The target is a DUF2513 domain-containing protein from Rhodobacterales. Its binding site spans a helix rich in alanine and methionine, neighboring strands and the loops around them.

Target sequence: MAAWQRDIDEIRKLLLEIEAGRGGYCTLPQAAAAAMMLPLDGCLPEAGARKLAYHLELLESAGFARFSRLAGGNWVVHGLTWAGHEFLDNIRCDNAWGAAKDRREALGGFSMAILAELARDLMRARAFAAGG

Starting antibody Fv: VH: QVQLVQSGAEVKKPGSSVKVSCKASGYAFTYSDISWVRQAPGQGLEWIGGIDVRNDKTNYNAKFQGRVTITVDKSTTTAYMELSSLRSEDTAVYFCARLVFLGYSDALDVWGQGTTVTVSS VL: DIQMTQSPSSLSASVGDRVTITCKASQSVLFVLAWYQQKPGKAPKFLIYAADKLQSGVPDRFSGSGSGTDFTLTISSLQPEDFATYFCQQLLDEPYTFGQGTKLEIK

Predicted complex (target, then binder):
């Protein structure tokens, strides 16, 4: 079984969605919902559901967002934590994020913490160049 | 086609125990939770507890902690609720219900027909 | 425990009336609230999930609204088969508590 790897774009996407007011996520695979004779609305195929669950667990364990986990694989969103807001603010700009990822690939990878610091620094540089 | 069928009515003496069964059919039993809810005559609904069928993990309303045991038999797709040290105020209709997700929320979507338990001296 | 308080406890109404039943939670349950209809001698019938979404097969004269602590169930044009007791239930935190019920009677 292949190990799960953190998908930095998925993390950023989820943080942005939660900040924008997304109230919940379903991690029950479509096949399981079908087996329960339930509507498939909002459910993903097995691989997508597992990827979503993995990243929600990472956000929770990192202390970036608060959730209630309901029966059947639903995650009800309470919102981002202070730490989650700070992390997102370092990575929210598309251009800075793209540039930081390009540098990470060029250097053969580095930690998520370093990536967020780089994105923040690139975002800061863009703000100074634009004149505020 | 999704259905929960419960065992028949029971008459019990104070201090005894009752075990109510709930047979599930029409769906993959291990993917959902089963909850138990009771209703005393002329009264509202009271959540007793539930079981995560896949993991055999139970949760109980603290009001019933120590007197209630919820179990499942996966091979017969049947859930059980046993209530001990019965008192007259335990006289009620006992329902099982399936706890499922819907629209990023939960609900008790399918209910058993109810089992009347009467506790009298 | 989260207490769910329904108002009114009972209500008399005529066929064709618009009826509103309220449910108040002692703390926020976000949108994790369901409504049920129960007729005498029967199991509850599931009507609404996620505060405002109708279960399949439920007539569109039923609607739900609210979030946080204050919720309503509305029946826009009461029919003879709607005379029943209605319960709200929060499913955010255990124990999954119900409101005490609202009995809707024919006038």

Heavy- and light-chain residues carry the prefixes H: and L:, target residues carry none, and each chain is numbered sequentially. All structures and outcomes are computed, with no experimental confirmation.

## Round 1: H:D106F

How does H:D106F fare against the starting design? It is predicted to fare far worse.

In CDR-H3, the aspartate rests against L70 and A71 and hydrogen-bonds to the A71 backbone. Phenylalanine's ring cannot make that bond and may crowd the loop, though the variant has no reliable pose to inspect.

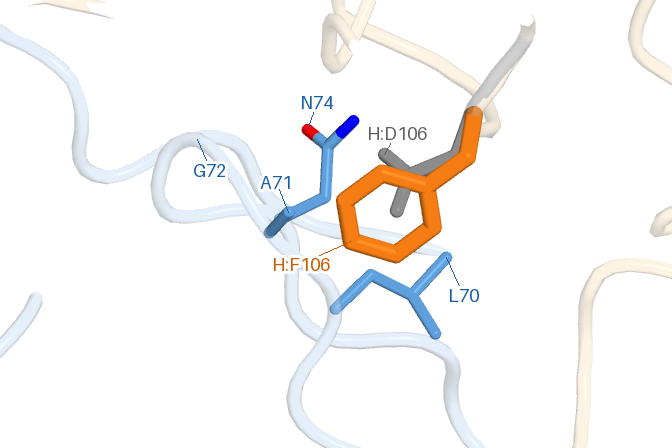
H:D106F overlaid on the earlier pose near L70, A71 and N74, with the old side chain gray, the new orange and the target blue. Here and below, any dashes link polar atoms that lie close in one sampled model; a bond that most other predictions lack is treated as absent in the text.

## Round 2: H:S32G

Suppose H:S32G is introduced: is binding predicted to drop? No, it is predicted to stay about level.

This CDR-H1 position only grazes M36 with either residue, so the hydroxyl seems to contribute little. The starting design stays.

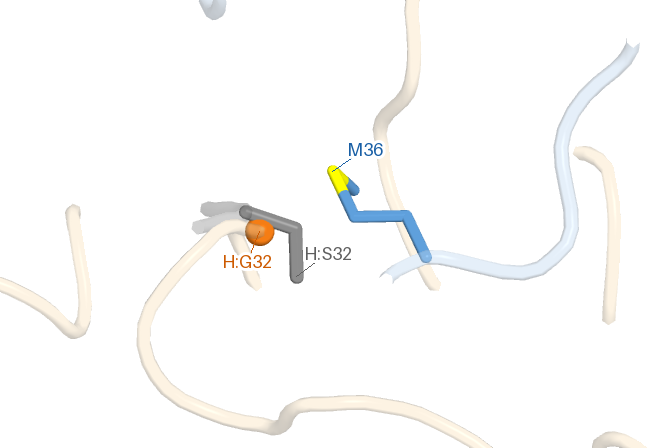
H:S32G beside M36.

## Round 3: H:Y104F+H:S105T+L:L30F

Would you keep H:Y104F+H:S105T+L:L30F or drop it? Keep it; predicted binding improves, making this the best design so far.

In CDR-H3, H:F104 still lies against G24, Y25 and C26, and H:T105 retains its backbone hydrogen bond to N74. In CDR-L1, the larger L:F30 reaches V76 as well as H78. Elsewhere, H:D106 gains a bond to the G72 backbone, while it and H:L99 lose packing against A71. Broader nonpolar contact may help, but no single mutation can take the credit.

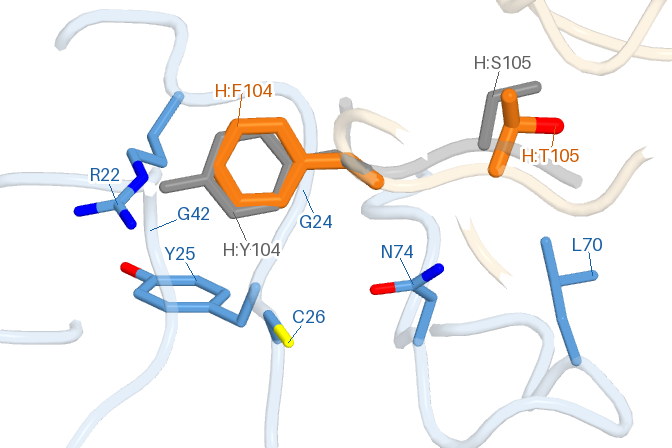
H:Y104F+H:S105T near G24, Y25, C26 and N74.

## Round 4: L:L92R

Does L:L92R reduce predicted affinity? Yes, sharply.

The CDR-L3 leucine only brushes S68 and L70, yet arginine leaves no dependable pose. A long, charged side chain may be hard to accommodate beside nonpolar L70.

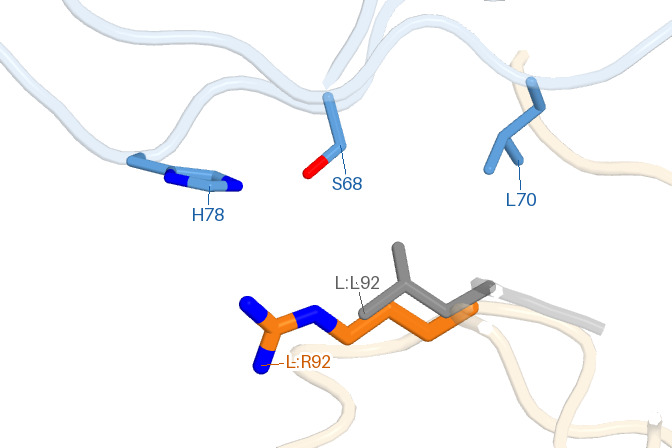
L:L92R near S68, L70 and H78.

## Round 5: H:R98K

Should you expect H:R98K to boost binding? No, expect a steep decline.

At the base of CDR-H3, arginine hydrogen-bonds to the M36 backbone. Lysine keeps the charge, but the complex becomes uncertain, suggesting that arginine's reach and bonding geometry matter.

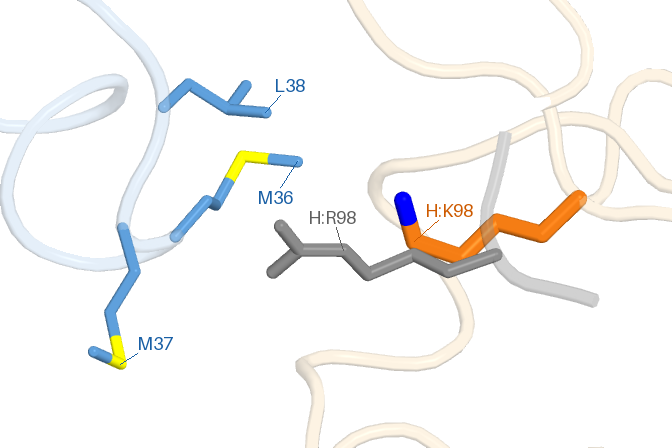
H:R98K near M36, M37 and L38.

## Round 6: H:Y31Q

How does H:Y31Q compare with the best design so far? It is predicted to do far worse.

The CDR-H1 tyrosine covers A32, A35 and M36 on the helix. Polar glutamine probably suits this greasy patch poorly, and the variant cannot be placed reliably.

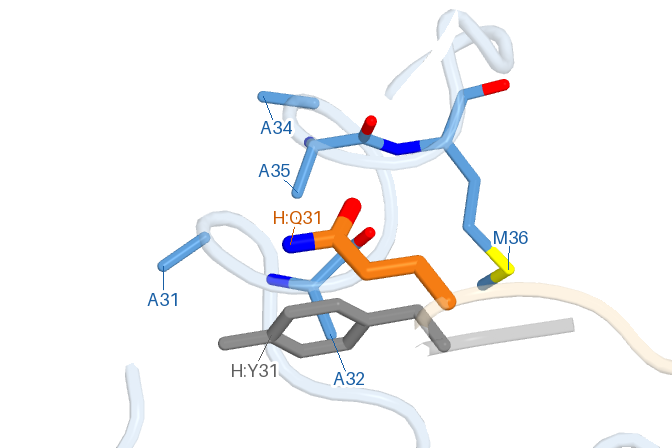
H:Y31Q overlaid on the earlier pose near A32, A35 and M36.

## Round 7: H:Y31M

With H:Y31M instead, is binding predicted to drop? Yes, by a wide margin.

Methionine is nonpolar, yet it too yields no trustworthy pose. Hydrophobicity alone seems insufficient, perhaps because a flexible chain covers the helix less well than the ring does.

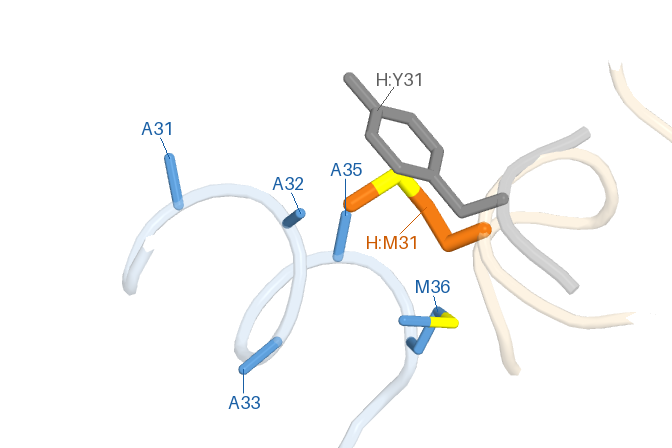
H:Y31M overlaid on the earlier pose near A32, A35 and M36.

## Round 8: L:L92G

Is L:L92G one to keep or to drop? Drop it; predicted binding suffers badly.

Removing the side chain leaves the binding mode unresolved. Leucine's faint contact with S68 and L70 does not explain so large a loss; it may support the surrounding antibody loops.

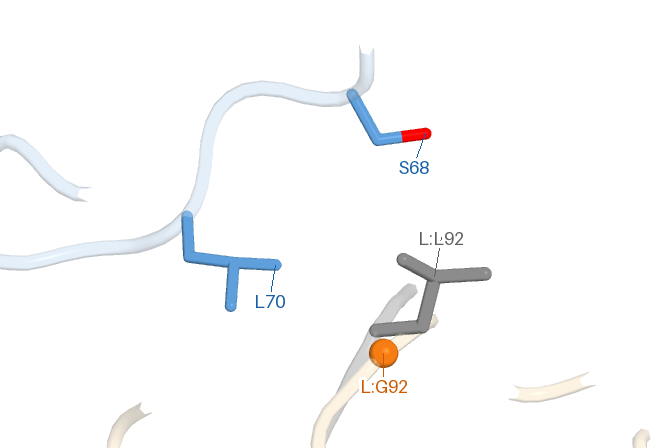
L:L92G near S68 and L70.

## Round 9: H:R98S+H:D109L+L:L92I

Does H:R98S+H:D109L+L:L92I lower predicted affinity? Yes, greatly.

Serine is probably too short to reproduce arginine's bond to M36. H:D109, in CDR-H3, only skims L38, and L:L92 skims S68 and L70. With simultaneous mutations and no credible pose, the blame cannot be divided.

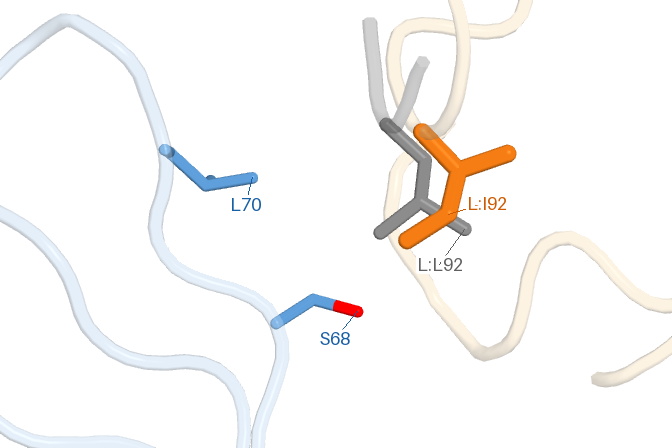
L:L92I overlaid on the earlier pose near S68 and L70.

## Round 10: H:G26F

Is H:G26F likely to strengthen binding? No, expect a decline.

The CDR-H1 glycine lightly touches M37, whereas phenylalanine finds no lasting partner, and H:F101 loses contact with C43. The ring may disturb the loop while offering the target nothing.

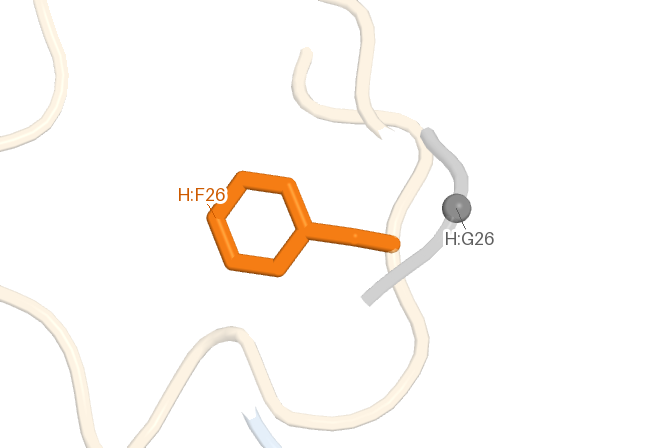
H:G26F, with no target residue close enough to draw.

## Round 11: H:D106N

How does H:D106N fare against the best design so far? It is predicted to fare better, and is carried forward.

Asparagine keeps the L70 contact and the bond to the A71 backbone, and trades the G72 backbone bond for one to N74. Nearby, H:F101 gains A71 but loses C26 and C43, and H:L102 gains L38. A neutral amide of similar size, able to donate hydrogen bonds as well as accept them, plausibly suits this loop better.

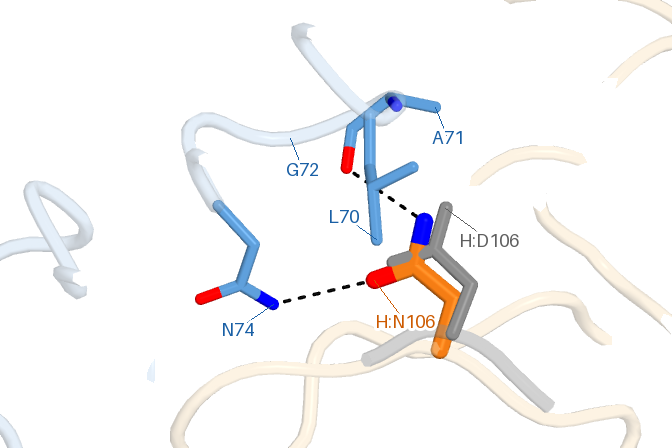
H:D106N near L70, A71, G72 and N74.

## Round 12: H:G26I+H:F101N+H:N106Y

If H:G26I+H:F101N+H:N106Y is introduced, is binding predicted to drop? Yes, severely.

CDR-H3's H:F101, which nestles against L28, M36, A71 and G72, turns polar, the hydrogen-bonding H:N106 becomes a bulky ring, and H:G26 gains a side chain near M37. Any of these could hurt, and no convincing pose emerges to separate them.

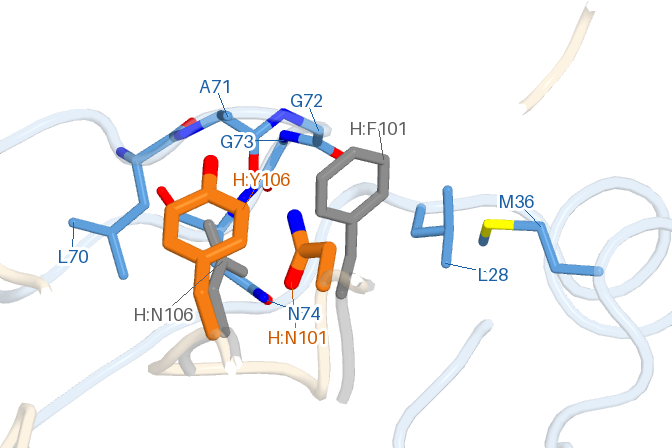
H:F101N+H:N106Y overlaid on the earlier pose near L28, M36, L70, A71 and N74.

## Round 13: H:G103Y

Would you keep H:G103Y or drop it? Either would do; predicted binding hardly shifts, and glycine stays.

This CDR-H3 glycine bonds to N74 through its backbone. Tyrosine instead leans on C26 and G42, while the backbones of H:L102 and H:F104 take up bonding to N74 and H:F104 loses C26. Gains and losses appear to cancel.

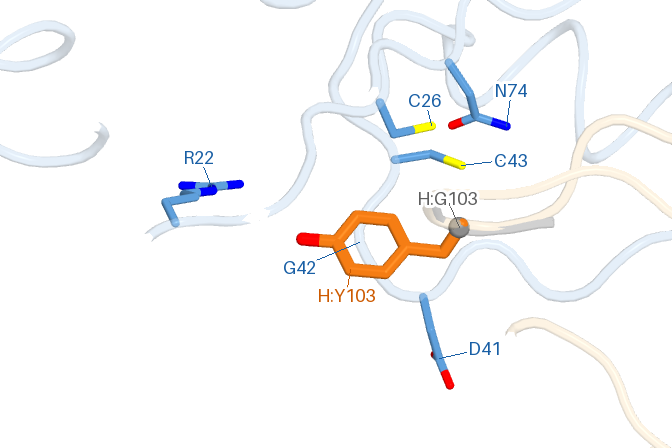
H:G103Y near C26, G42 and N74.

## Round 14: H:F101P

Does H:F101P reduce predicted affinity? No, it raises it, giving a new best design so far.

Proline retains contact with L28, M36 and G72 and exchanges A71 for L38, although H:L102 loses L38 and H:N106 loses its bond to N74. The compact ring may fit this nonpolar patch while stiffening CDR-H3 in a useful shape.

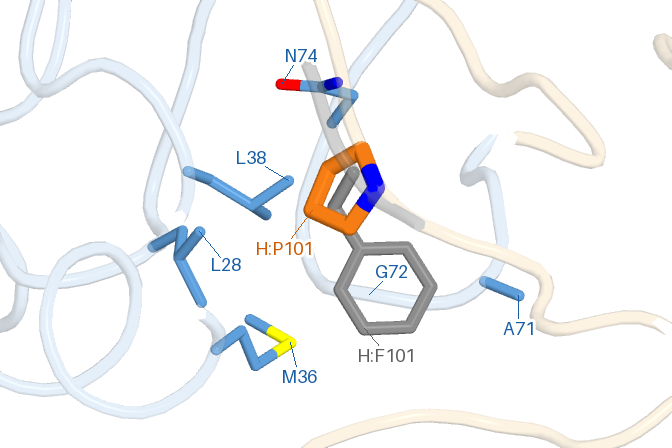
H:F101P near L28, M36, L38 and G72.

## Round 15: H:Y31L

Should you expect a boost from H:Y31L? No, expect little change, so tyrosine stays.

Leucine still meets A32 and M36 but gives up A35, and H:P101 loses M36. Its branched, nonpolar shape may replace the ring better than glutamine or methionine, though those were tried in an earlier design.

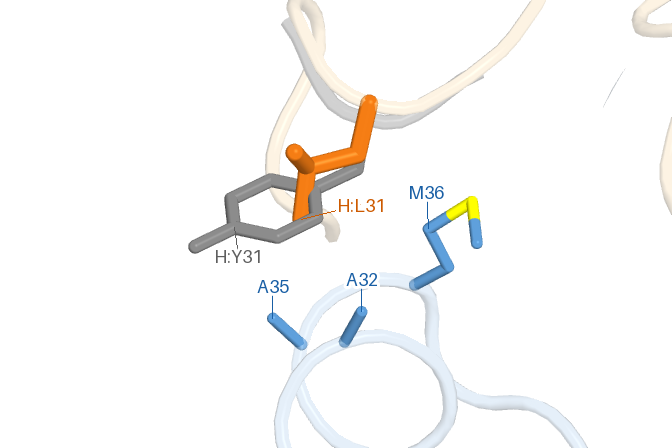
H:Y31L near A32, A35 and M36.

## Round 16: H:F104Y

How does H:F104Y compare with the best design so far? It is predicted to do about equally well, and phenylalanine stays.

Both rings lie along G24, Y25 and C26, and tyrosine adds a hydrogen bond to R22 without evident benefit. This hints that round 3 owes its gain to the other mutations, although the design has since changed.

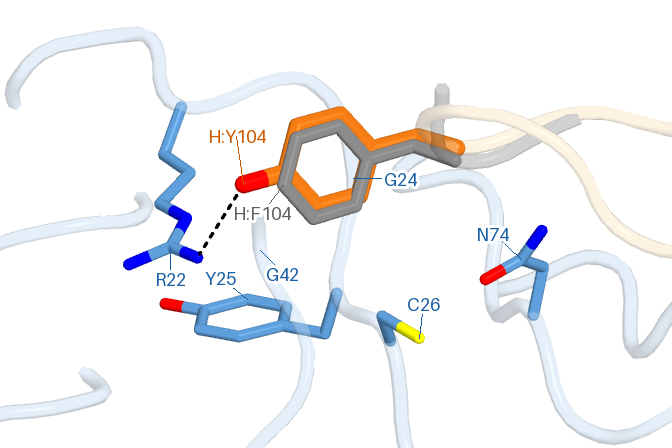
H:F104Y near R22, G24, Y25 and C26.

## What the target wants

The best design overall comes from round 14. It carries H:F101P+H:Y104F+H:S105T+H:D106N+L:L30F and is predicted to bind far better than the start, with a confidently modelled interface.

Final sequence: VH: QVQLVQSGAEVKKPGSSVKVSCKASGYAFTYSDISWVRQAPGQGLEWIGGIDVRNDKTNYNAKFQGRVTITVDKSTTTAYMELSSLRSEDTAVYFCARLVPLGFTNALDVWGQGTTVTVSS VL: DIQMTQSPSSLSASVGDRVTITCKASQSVFFVLAWYQQKPGKAPKFLIYAADKLQSGVPDRFSGSGSGTDFTLTISSLQPEDFATYFCQQLLDEPYTFGQGTKLEIK

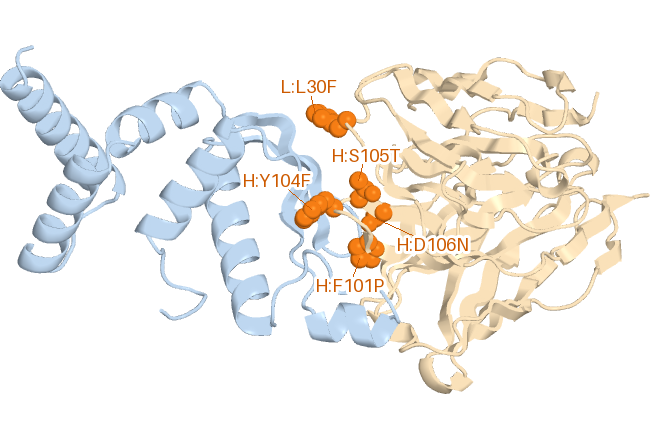
The final complex, with the target pale blue, the binder pale orange and the mutated side chains as orange spheres.

The predictions favor well-fitted nonpolar contact anchored by hydrogen bonds to the target's backbone. At the helix, that means arginine at H:98 to bond with M36, and tyrosine or leucine at H:31. Further along CDR-H3, they favor proline at H:101 against L28, M36 and L38, either phenylalanine or tyrosine at H:104 over G24 to C26, and a small polar residue at H:106, preferably asparagine, to bond with A71. On the strands, nonpolar L:F30 and L:V32 cover L70, V76 and H78, and leucine is worth retaining at L:92 despite its slight contact.

They disfavor bulky rings at H:106 and H:26, lysine at H:98, glutamine or methionine at H:31, and arginine or glycine at L:92. New contacts alone, such as those from tyrosine at H:103 or H:104, need not improve predicted binding.